# A nanobody against a bacterial Smr domain

The binder covers two adjoining surfaces of a bacterial Smr domain-containing protein: a hydrophobic strand near the N-terminus and a helical face rich in acidic side chains. Every structure and binding effect described here is a computational prediction, not a measurement.

Target sequence: MDPVIIPIDGVLDLHTFAPGELKDLMHDYIDACLEAGIHDLRIIHGKGSGVMRARVRSLLKKDPRVAAVEDAPADAGGWGATLVRLNRT

Starting nanobody: EVQLVESGGGLVQPGGSLTLSCAASGFTFRFASMAWYRQAPGKKRELVAGIHDGLPPRYADSVKGRFTISRDNAKNSVYLQMNSLRAEDTAVYYCAATLYNRAEGILEQYWGQGTLVTVSS

The predicted pose of the binder on its target:
């Protein structure tokens, strides 16, 4: 069985995932980041319809571990990305 | 070797009930995030329910109040109780496990082979 590999490096690329997969994936990714001491994330959701971006931002705004949600800079946002700062504990 | 084996799928009438089981092996079960996903023909796979030790279970809006996820850490198993089944619940249901591999700094997501649920008169 070949697993899907998701590096815990603060950059999460979502373009290969369906919107219905995002809730558990993001929950587990944020947990792993916090355990690894990573508090600044970049979530890459892609350009186009904006459905993935809206889903990602909705999930982040509801998540109590998230301190801030910001747009990525224009030079890093050619693919549509969201910057996230996690709460320090 | 990680293995996830789903069972309990079948043909059921609308309004009926069915229990899916997923037997897991090859990892420390209590640390895994376990989930049920489903995929209907021509549609993208979607999360149905998820369970992680120490967190409340989570459900897709379309199944909330009708489906219940549970886990038995002693049996390395996760279950999906499906009640009040509807035609739109027809899909292949997949068990998934997400593990944090600390040594390599990665998440690993494993998938079972799936079990078919058909809701039809």
């Amino acid at each position: 069985m070949d697993p899907v590999i998701i590096p815990i490096d603060g950059v999460l690329d979502l373009h290969t995932f369906a919107p219905g997969e995002l809730k558990d994936l993001m929950h587990d990714y944020i947990d792993a980041c916090l355990e690894a001491g990573i508090h600044d994330l970049r979530i890459i959701h892609g350009k186009g319809s904006g459905v993935m971006r809206a889903r990602v931002r909705s999930l982040l705004k509801k998540d109590p571990r998230v301190a801030a949600v910001e747009d990525a800079p224009a030079d890093a946002g050619g693919w549509g990305a969201t910057l996230v700062r996690l709460n320090r504990t | 070797e990680v293995q996830l084996v789903e069972s309990g799928g079948g043909l059921v009438q609308p309004g009926g009930s069915l229990t899916l089981s997923c037997a897991a092996s090859g990892f420390t079960f209590r640390f895994a995030s376990m989930a049920w996903y489903r995929q209907a023909p021509g549609k993208k796979r979607e999360l149905v329910a998820g369970i992680h030790d120490g967190l409340p279970p989570r459900y897709a809006d379309s199944v909330k109040g009708r489906f219940t996820i549970s886990r038995d850490n002693a049996k390395n198993s996760v279950y999906l109780q499906m009640n009040s089944l509807r035609a739109e619940d027809t899909a292949v249901y997949y068990c998934a496990a997400t593990l944090y591999n600390r040594a390599e700094g990665i998440l690993e997501q494993y998938w079972g082979q799936g079990t078919l649920v058909t809701v039809s008169s």

Numbering runs sequentially along each chain and follows no antibody scheme. The nanobody's CDR3 loop pairs backbone to backbone with target Val4, Ile6 and Ile8. All three CDRs and part of the framework meet the stretch from target Ala18 to Glu35. Each mutant is made from, and compared with, the template, meaning the best design so far.

## CDR2 and CDR3, from helix to strand

What does R58D, a charge reversal in CDR2, do?

Prediction: The mutant ranks far higher and becomes the template. Arg58 forms a salt bridge with target Asp24 and touches His27, but also lies against the positive Lys23, hydrogen bonding to its backbone. Asp58 forms a salt bridge with that lysine, probably turning repulsion into attraction. Binder Tyr37 and His52 also gain hydrogen bonds to target Asp24 and Asp28, respectively.

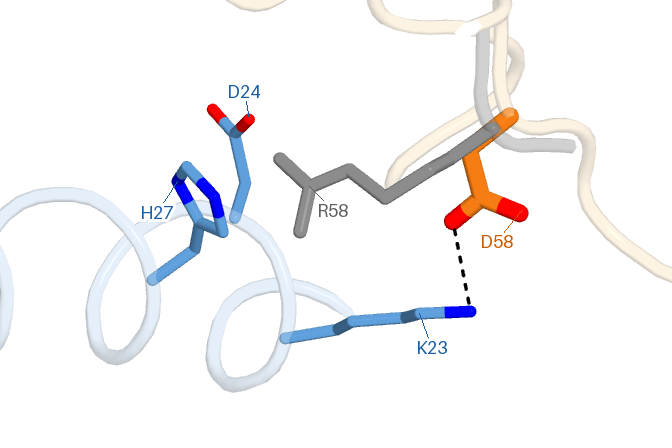
R58D, with the old side chain gray, the new one orange, and target Lys23, Asp24 and His27 blue. Each close-up shows one of several predicted models, with close polar atoms joined by dashes; the text follows the consensus of the predictions, so the two can differ.

How does Q109Y, late in CDR3, compare?

Prediction: It is expected to be a much weaker binder. Tyr109 keeps glutamine's backbone hydrogen bond to target Val4, adds packing against Ile6 and Leu25, and bonds to the Leu25 backbone. These added contacts do not explain the drop, though the ring may be awkward to accommodate.

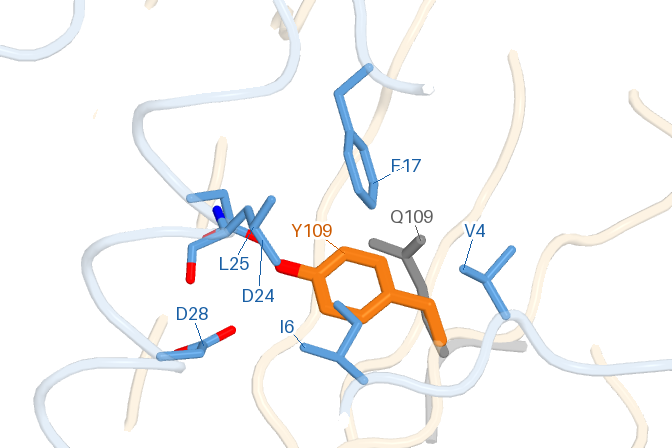
Q109Y among target Val4, Ile6, Phe17 and Leu25.

What follows from H52M in CDR2?

Prediction: The mutant ranks far lower. His52 hydrogen bonds to target Asp24 and Asp28 and rests against His27. With methionine, no reliable binding arrangement emerges, suggesting that this acidic patch needs a polar partner.

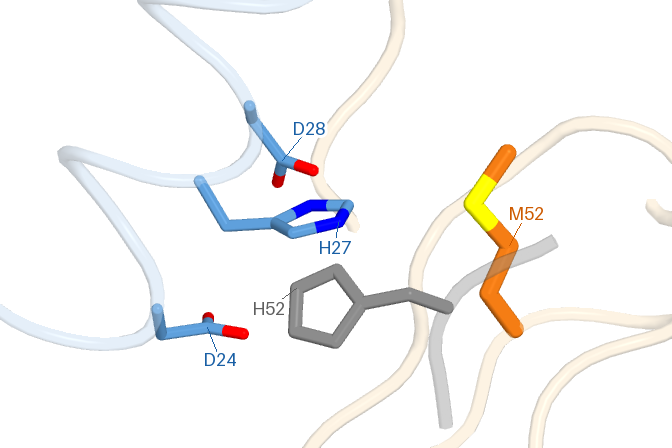
H52M laid onto the template's pose, near target Asp24, His27 and Asp28.

What if G105L adds a side chain in CDR3?

Prediction: The modelled interaction gets much weaker. Gly105 makes a backbone hydrogen bond with target Ile8, whereas Leu105 touches target Ile6 and the nanobody sits differently. The original pairing may depend on glycine's small size or backbone freedom.

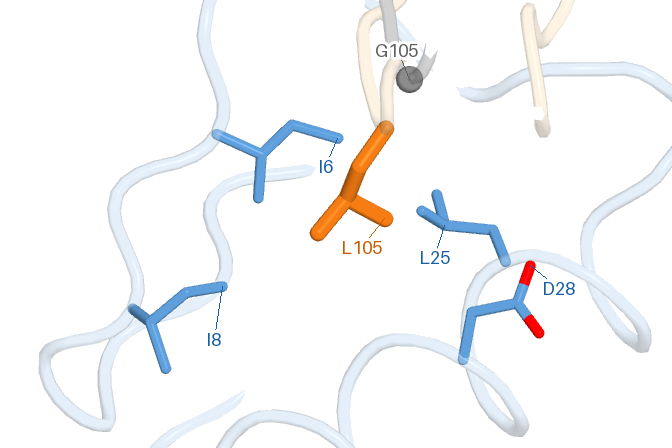
G105L near target Ile6 and Ile8, with the old binder laid onto the new pose.

How do the CDR3 substitutions T98Y/Q109M/Y110F fare together?

Prediction: They rank far below the template. There, Thr98 touches target Asp28, Gln109 pairs with target Val4, and Tyr110 rests on target Pro3. The mutant cannot be placed with confidence, and no single substitution can be blamed.

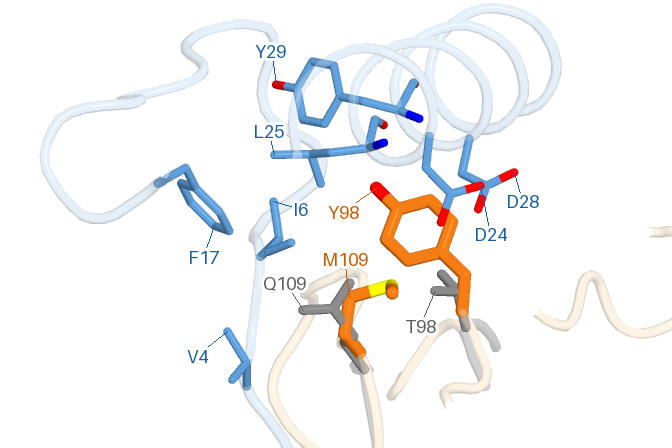
T98Y and Q109M laid onto the template's pose, near target Val4, Phe17 and Asp28.

What does H52F, a change of ring in CDR2, do?

Prediction: A much weaker binder is expected, with no dependable pose. Phenylalanine is aromatic but cannot reproduce histidine's hydrogen bonds to target Asp24 and Asp28. As with methionine, lost polarity is the likely cost.

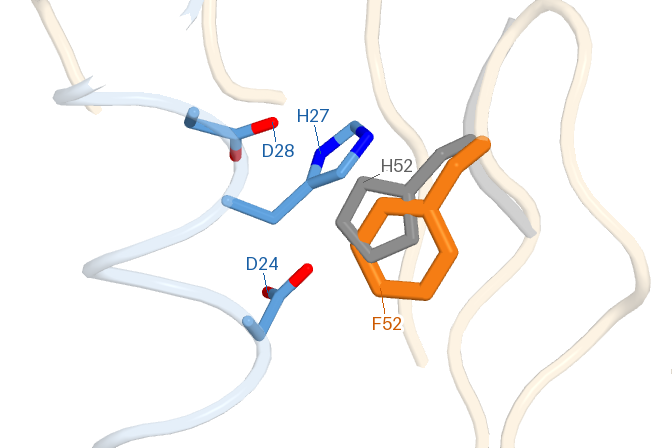
H52F beside target Asp24, His27 and Asp28.

What about H52F/L107Y/E108R, spanning CDR2 and CDR3?

Prediction: This mutant also ranks far lower and has no clear placement. In the template, Leu107 nestles among target Ile8, Asp28, Tyr29 and Ala32, while Glu108 touches target Pro3. Since H52F alone causes a large drop, the result says little about the other two substitutions.

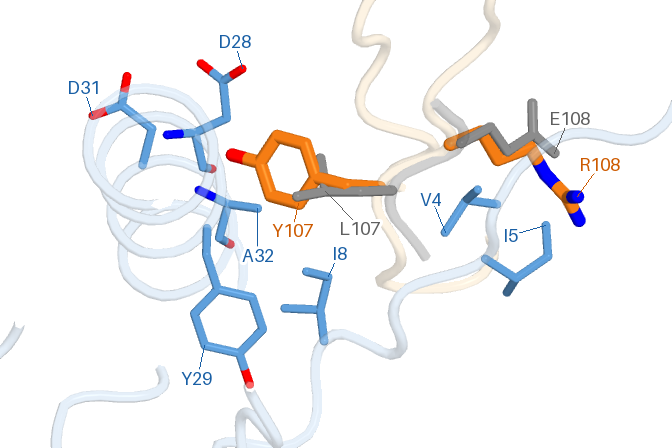
L107Y and E108R laid onto the template's pose, near target Ile5, Ile8 and Tyr29.

## The acidic face and its neighboring strand

How does L55R, which adds a positive charge to CDR2, compare?

Prediction: It ranks higher, so the template now carries L55R/R58D. Both leucine and arginine lie against target His27. Elsewhere, binder Leu107 regains contact with target Ile6, but binder Tyr37 and His52 each lose a hydrogen bond and Asp58 sits near the like-charged target Asp24. These mixed changes do not explain the gain; longer-range attraction to the acidic helix might.

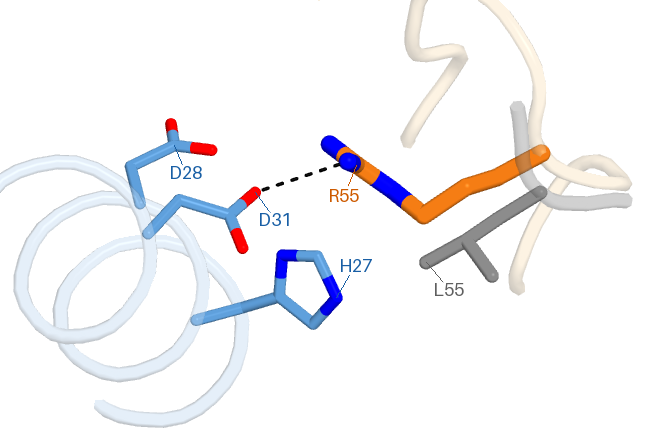
L55R near target His27, Asp28 and Asp31.

What happens with R102Y in CDR3?

Prediction: The modelled interaction becomes far weaker. Arg102 lies along target Glu35 and forms a salt bridge with it. Neutral tyrosine cannot make that bridge, and the complex becomes uncertain, suggesting that the charge pair anchors the loop.

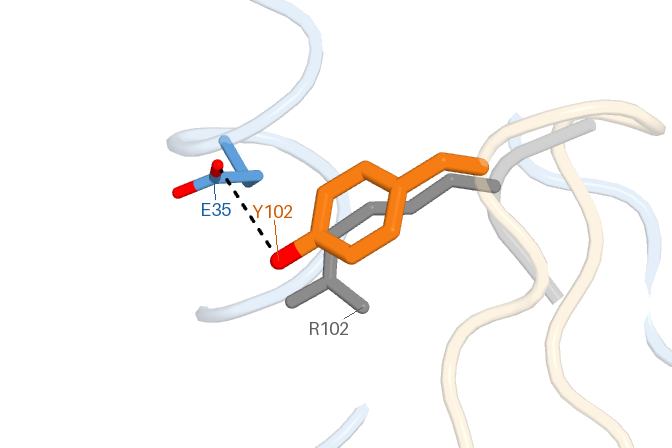
R102Y beside target Glu35.

What does I106T, a more polar side chain in CDR3, do?

Prediction: The mutant ranks lower. Ile106 touches target Ile5, and Thr106 touches both Ile5 and Ile6, but neighboring contacts shift, with binder Leu107 losing target Ile6 and Tyr110 losing target Met1. Threonine probably suits this oily strand less well.

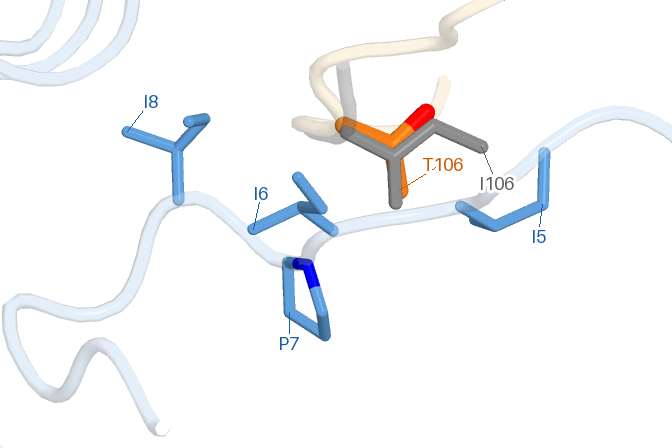
I106T along target Ile5, Ile6, Pro7 and Ile8.

How does Y100W/I106L/E108S, all within CDR3, fare?

Prediction: It is expected to bind much more weakly. The template's Tyr100 lies against target Ile8, Ala32 and Glu35, while its Ile106 and Glu108 meet target Ile5 and Pro3. Without a trustworthy pose for the mutant, the cause remains unresolved.

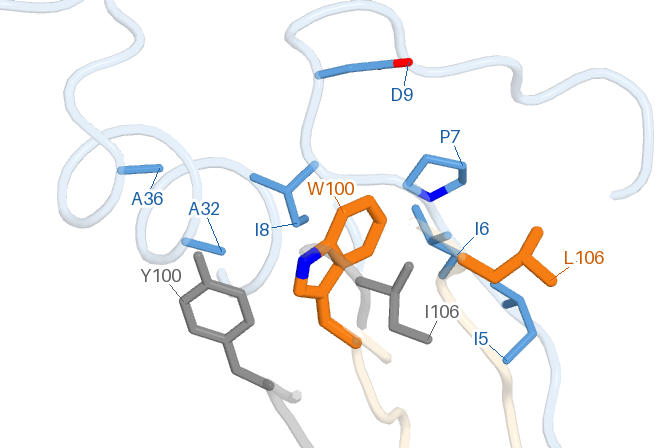
Y100W and I106L laid onto the template's pose, near target Ile5, Ile8 and Ala32.

What if S33R places a positive charge in CDR1?

Prediction: The modelled interaction gets weaker. Ser33 hydrogen bonds to target Asp28, while Arg33 forms salt bridges with both Asp24 and Asp28. However, binder His52 loses its hydrogen bond to target Asp24. Displacing that partner may cost more than the new bridges return.

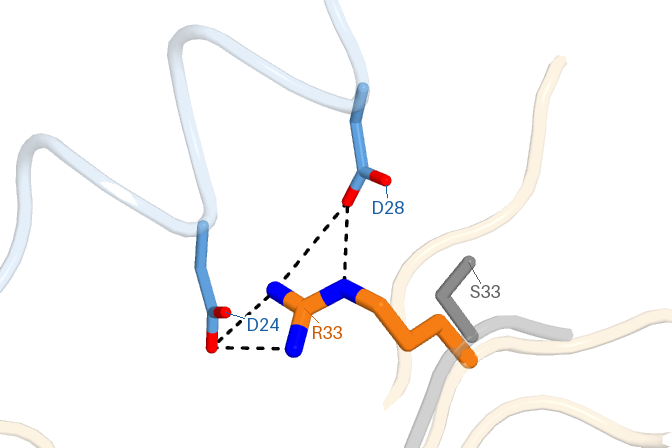
S33R beside target Asp24 and Asp28.

## The CDR3 strand and its surroundings

What does L107I, an exchange of isomers in CDR3, do?

Prediction: It ranks far lower. Both residues pair with the backbone of target Ile6 and touch Ile6, Ile8, Asp28 and Tyr29. Farther away, binder Arg55 gains a salt bridge, but framework Lys44 loses target Ala18, and Leu47 loses target Gly20 and Asp24. The altered branching may shift how the whole nanobody sits.

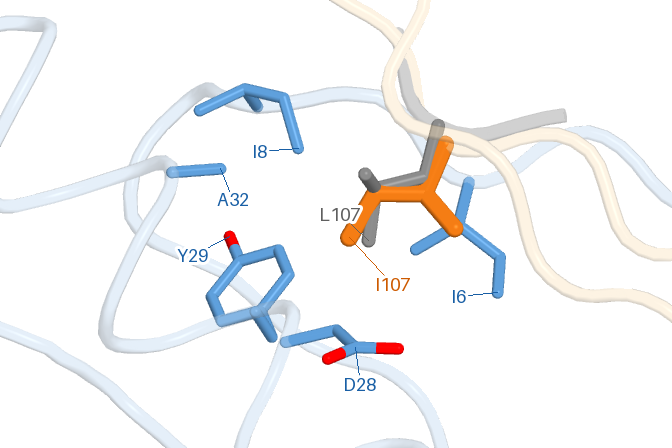
L107I among target Ile6, Ile8, Asp28 and Tyr29.

How does A35N/Q109K/Y110M, in CDR1 and CDR3, compare?

Prediction: A far weaker binder is expected. Binder Ala35 only grazes target Asp24, whereas Asn35 hydrogen bonds to it and Lys109 adds a salt bridge. Met110 keeps tyrosine's contact with target Pro3 but not Met1. Framework Lys44 and Leu47 again lose their contacts, which may outweigh the new bonds, although the responsible substitution is unknown.

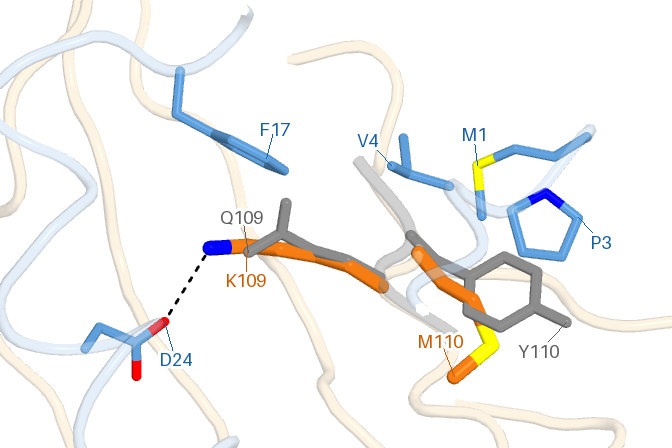
Q109K and Y110M near target Met1, Pro3, Val4 and Asp24.

What follows from Y100N/E104R/Q109I in CDR3?

Prediction: The modelled interaction gets stronger, and all three substitutions join the template. Asn100 trades tyrosine's packing for a hydrogen bond to target Glu35. Ile109 keeps the backbone bond to target Val4 and adds contact with Phe17. Binder position 104 has no persistent contact before or after, though arginine may complement the acidic surface from a distance. The gain belongs to the combination.

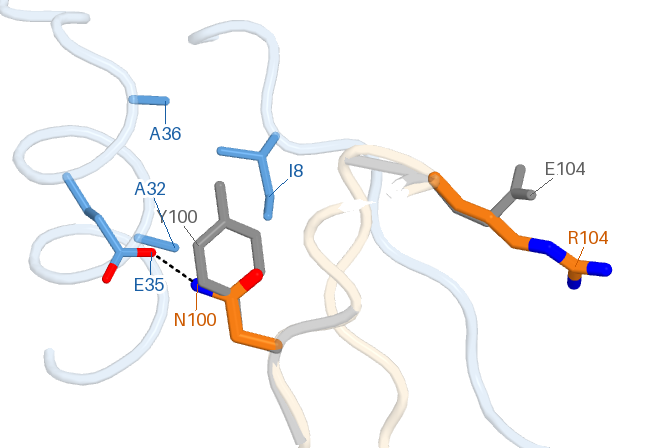
Y100N and E104R with target Ile8, Ala32 and Glu35.

What does I109E, an acidic side chain in CDR3, do?

Prediction: The mutant ranks far lower. The backbone bond to target Val4 survives, but contact with Phe17 disappears, and binder Ile106 loses target Ile6. A carboxylate is probably costly in these hydrophobic surroundings.

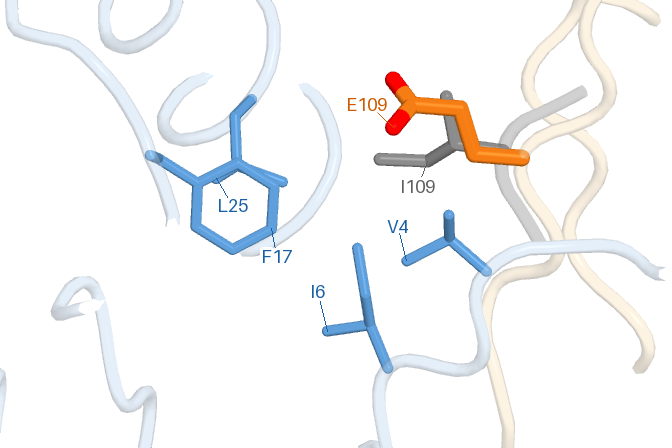
I109E among target Val4, Ile6, Phe17 and Leu25.

What if I106G removes a CDR3 side chain?

Prediction: It is expected to be a weaker binder. Ile106 rests on target Ile5 and Ile6, while glycine only brushes the strand. New contacts appear, including a salt bridge from binder Arg55 to target Asp28, but framework Lys44 and Leu47 lose theirs. Together with I106T, this suggests that hydrophobic bulk helps here.

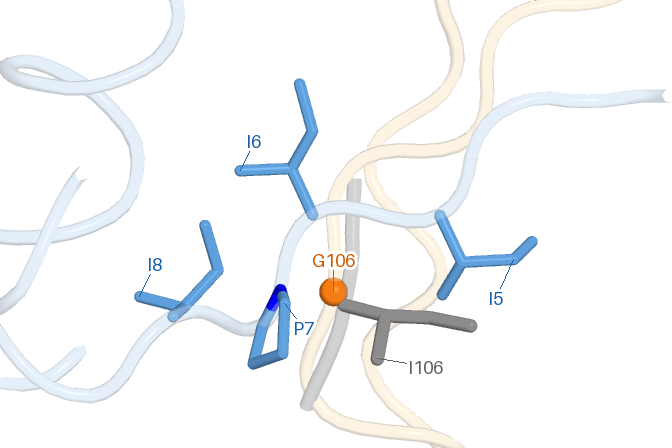
I106G along target Ile5, Ile6, Pro7 and Ile8.

How does H52R/I106V/I109Y, in CDR2 and CDR3, fare?

Prediction: It ranks below the template. Where His52 hydrogen bonds to target Asp24, Arg52 forms salt bridges with Asp24 and Asp28 and also bonds to His27. Val106 adds contact with target Pro7, and Tyr109 leans on target Val4 instead of Phe17. The contacts do not clearly explain the decline, and the three effects cannot be separated.

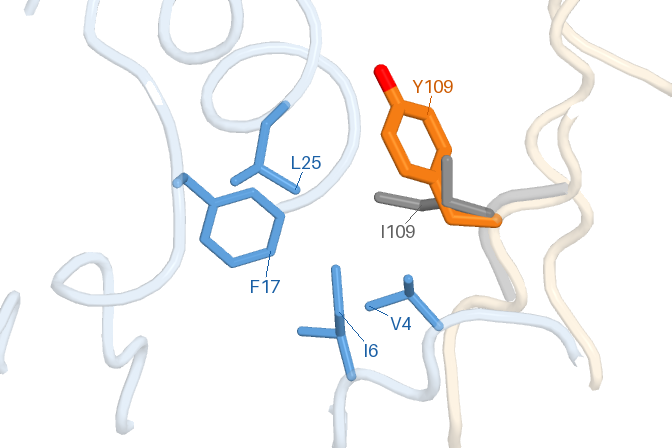
I109Y among target Val4, Ile6, Phe17 and Leu25.

## The whole interface

The best design in the series carries L55R/R58D/Y100N/E104R/Q109I. It ranks far above the start, and its interface is predicted with confidence.

Final nanobody: EVQLVESGGGLVQPGGSLTLSCAASGFTFRFASMAWYRQAPGKKRELVAGIHDGRPPDYADSVKGRFTISRDNAKNSVYLQMNSLRAEDTAVYYCAATLNNRARGILEIYWGQGTLVTVSS

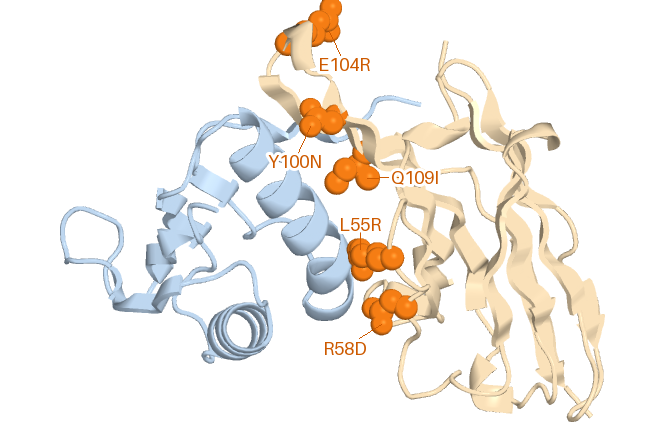
The final complex, with the target pale blue, the binder pale orange, and side chains that differ from the start as orange spheres.

Along the strand, the predictions favor a CDR3 whose backbone pairs with target Val4, Ile6 and Ile8, with glycine at binder position 105, isoleucine at 106 and leucine at 107. At 109, isoleucine reaches target Phe17 and ranks far above glutamate.

On the helical face, they favor Asp58 opposite target Lys23, Arg55 beside target His27, and Arg102 against target Glu35. The polar Ser33 and His52 suit target Asp28 and Asp24. Binder Asn100 and Arg104 are supported only in combination with Ile109. In the framework, every template keeps Arg45 paired with target Glu21, and Lys44 and Leu47 seated near the start of the helix.

The predictions argue against nonpolar replacements for binder His52, bulk at 105, a small or polar residue at 106, isoleucine at 107, tyrosine at 102, and tyrosine or glutamate at 109. They also caution against adding salt bridges to target Asp24 and Asp28 at the expense of existing contacts, since several mutants gain such bridges and still rank lower.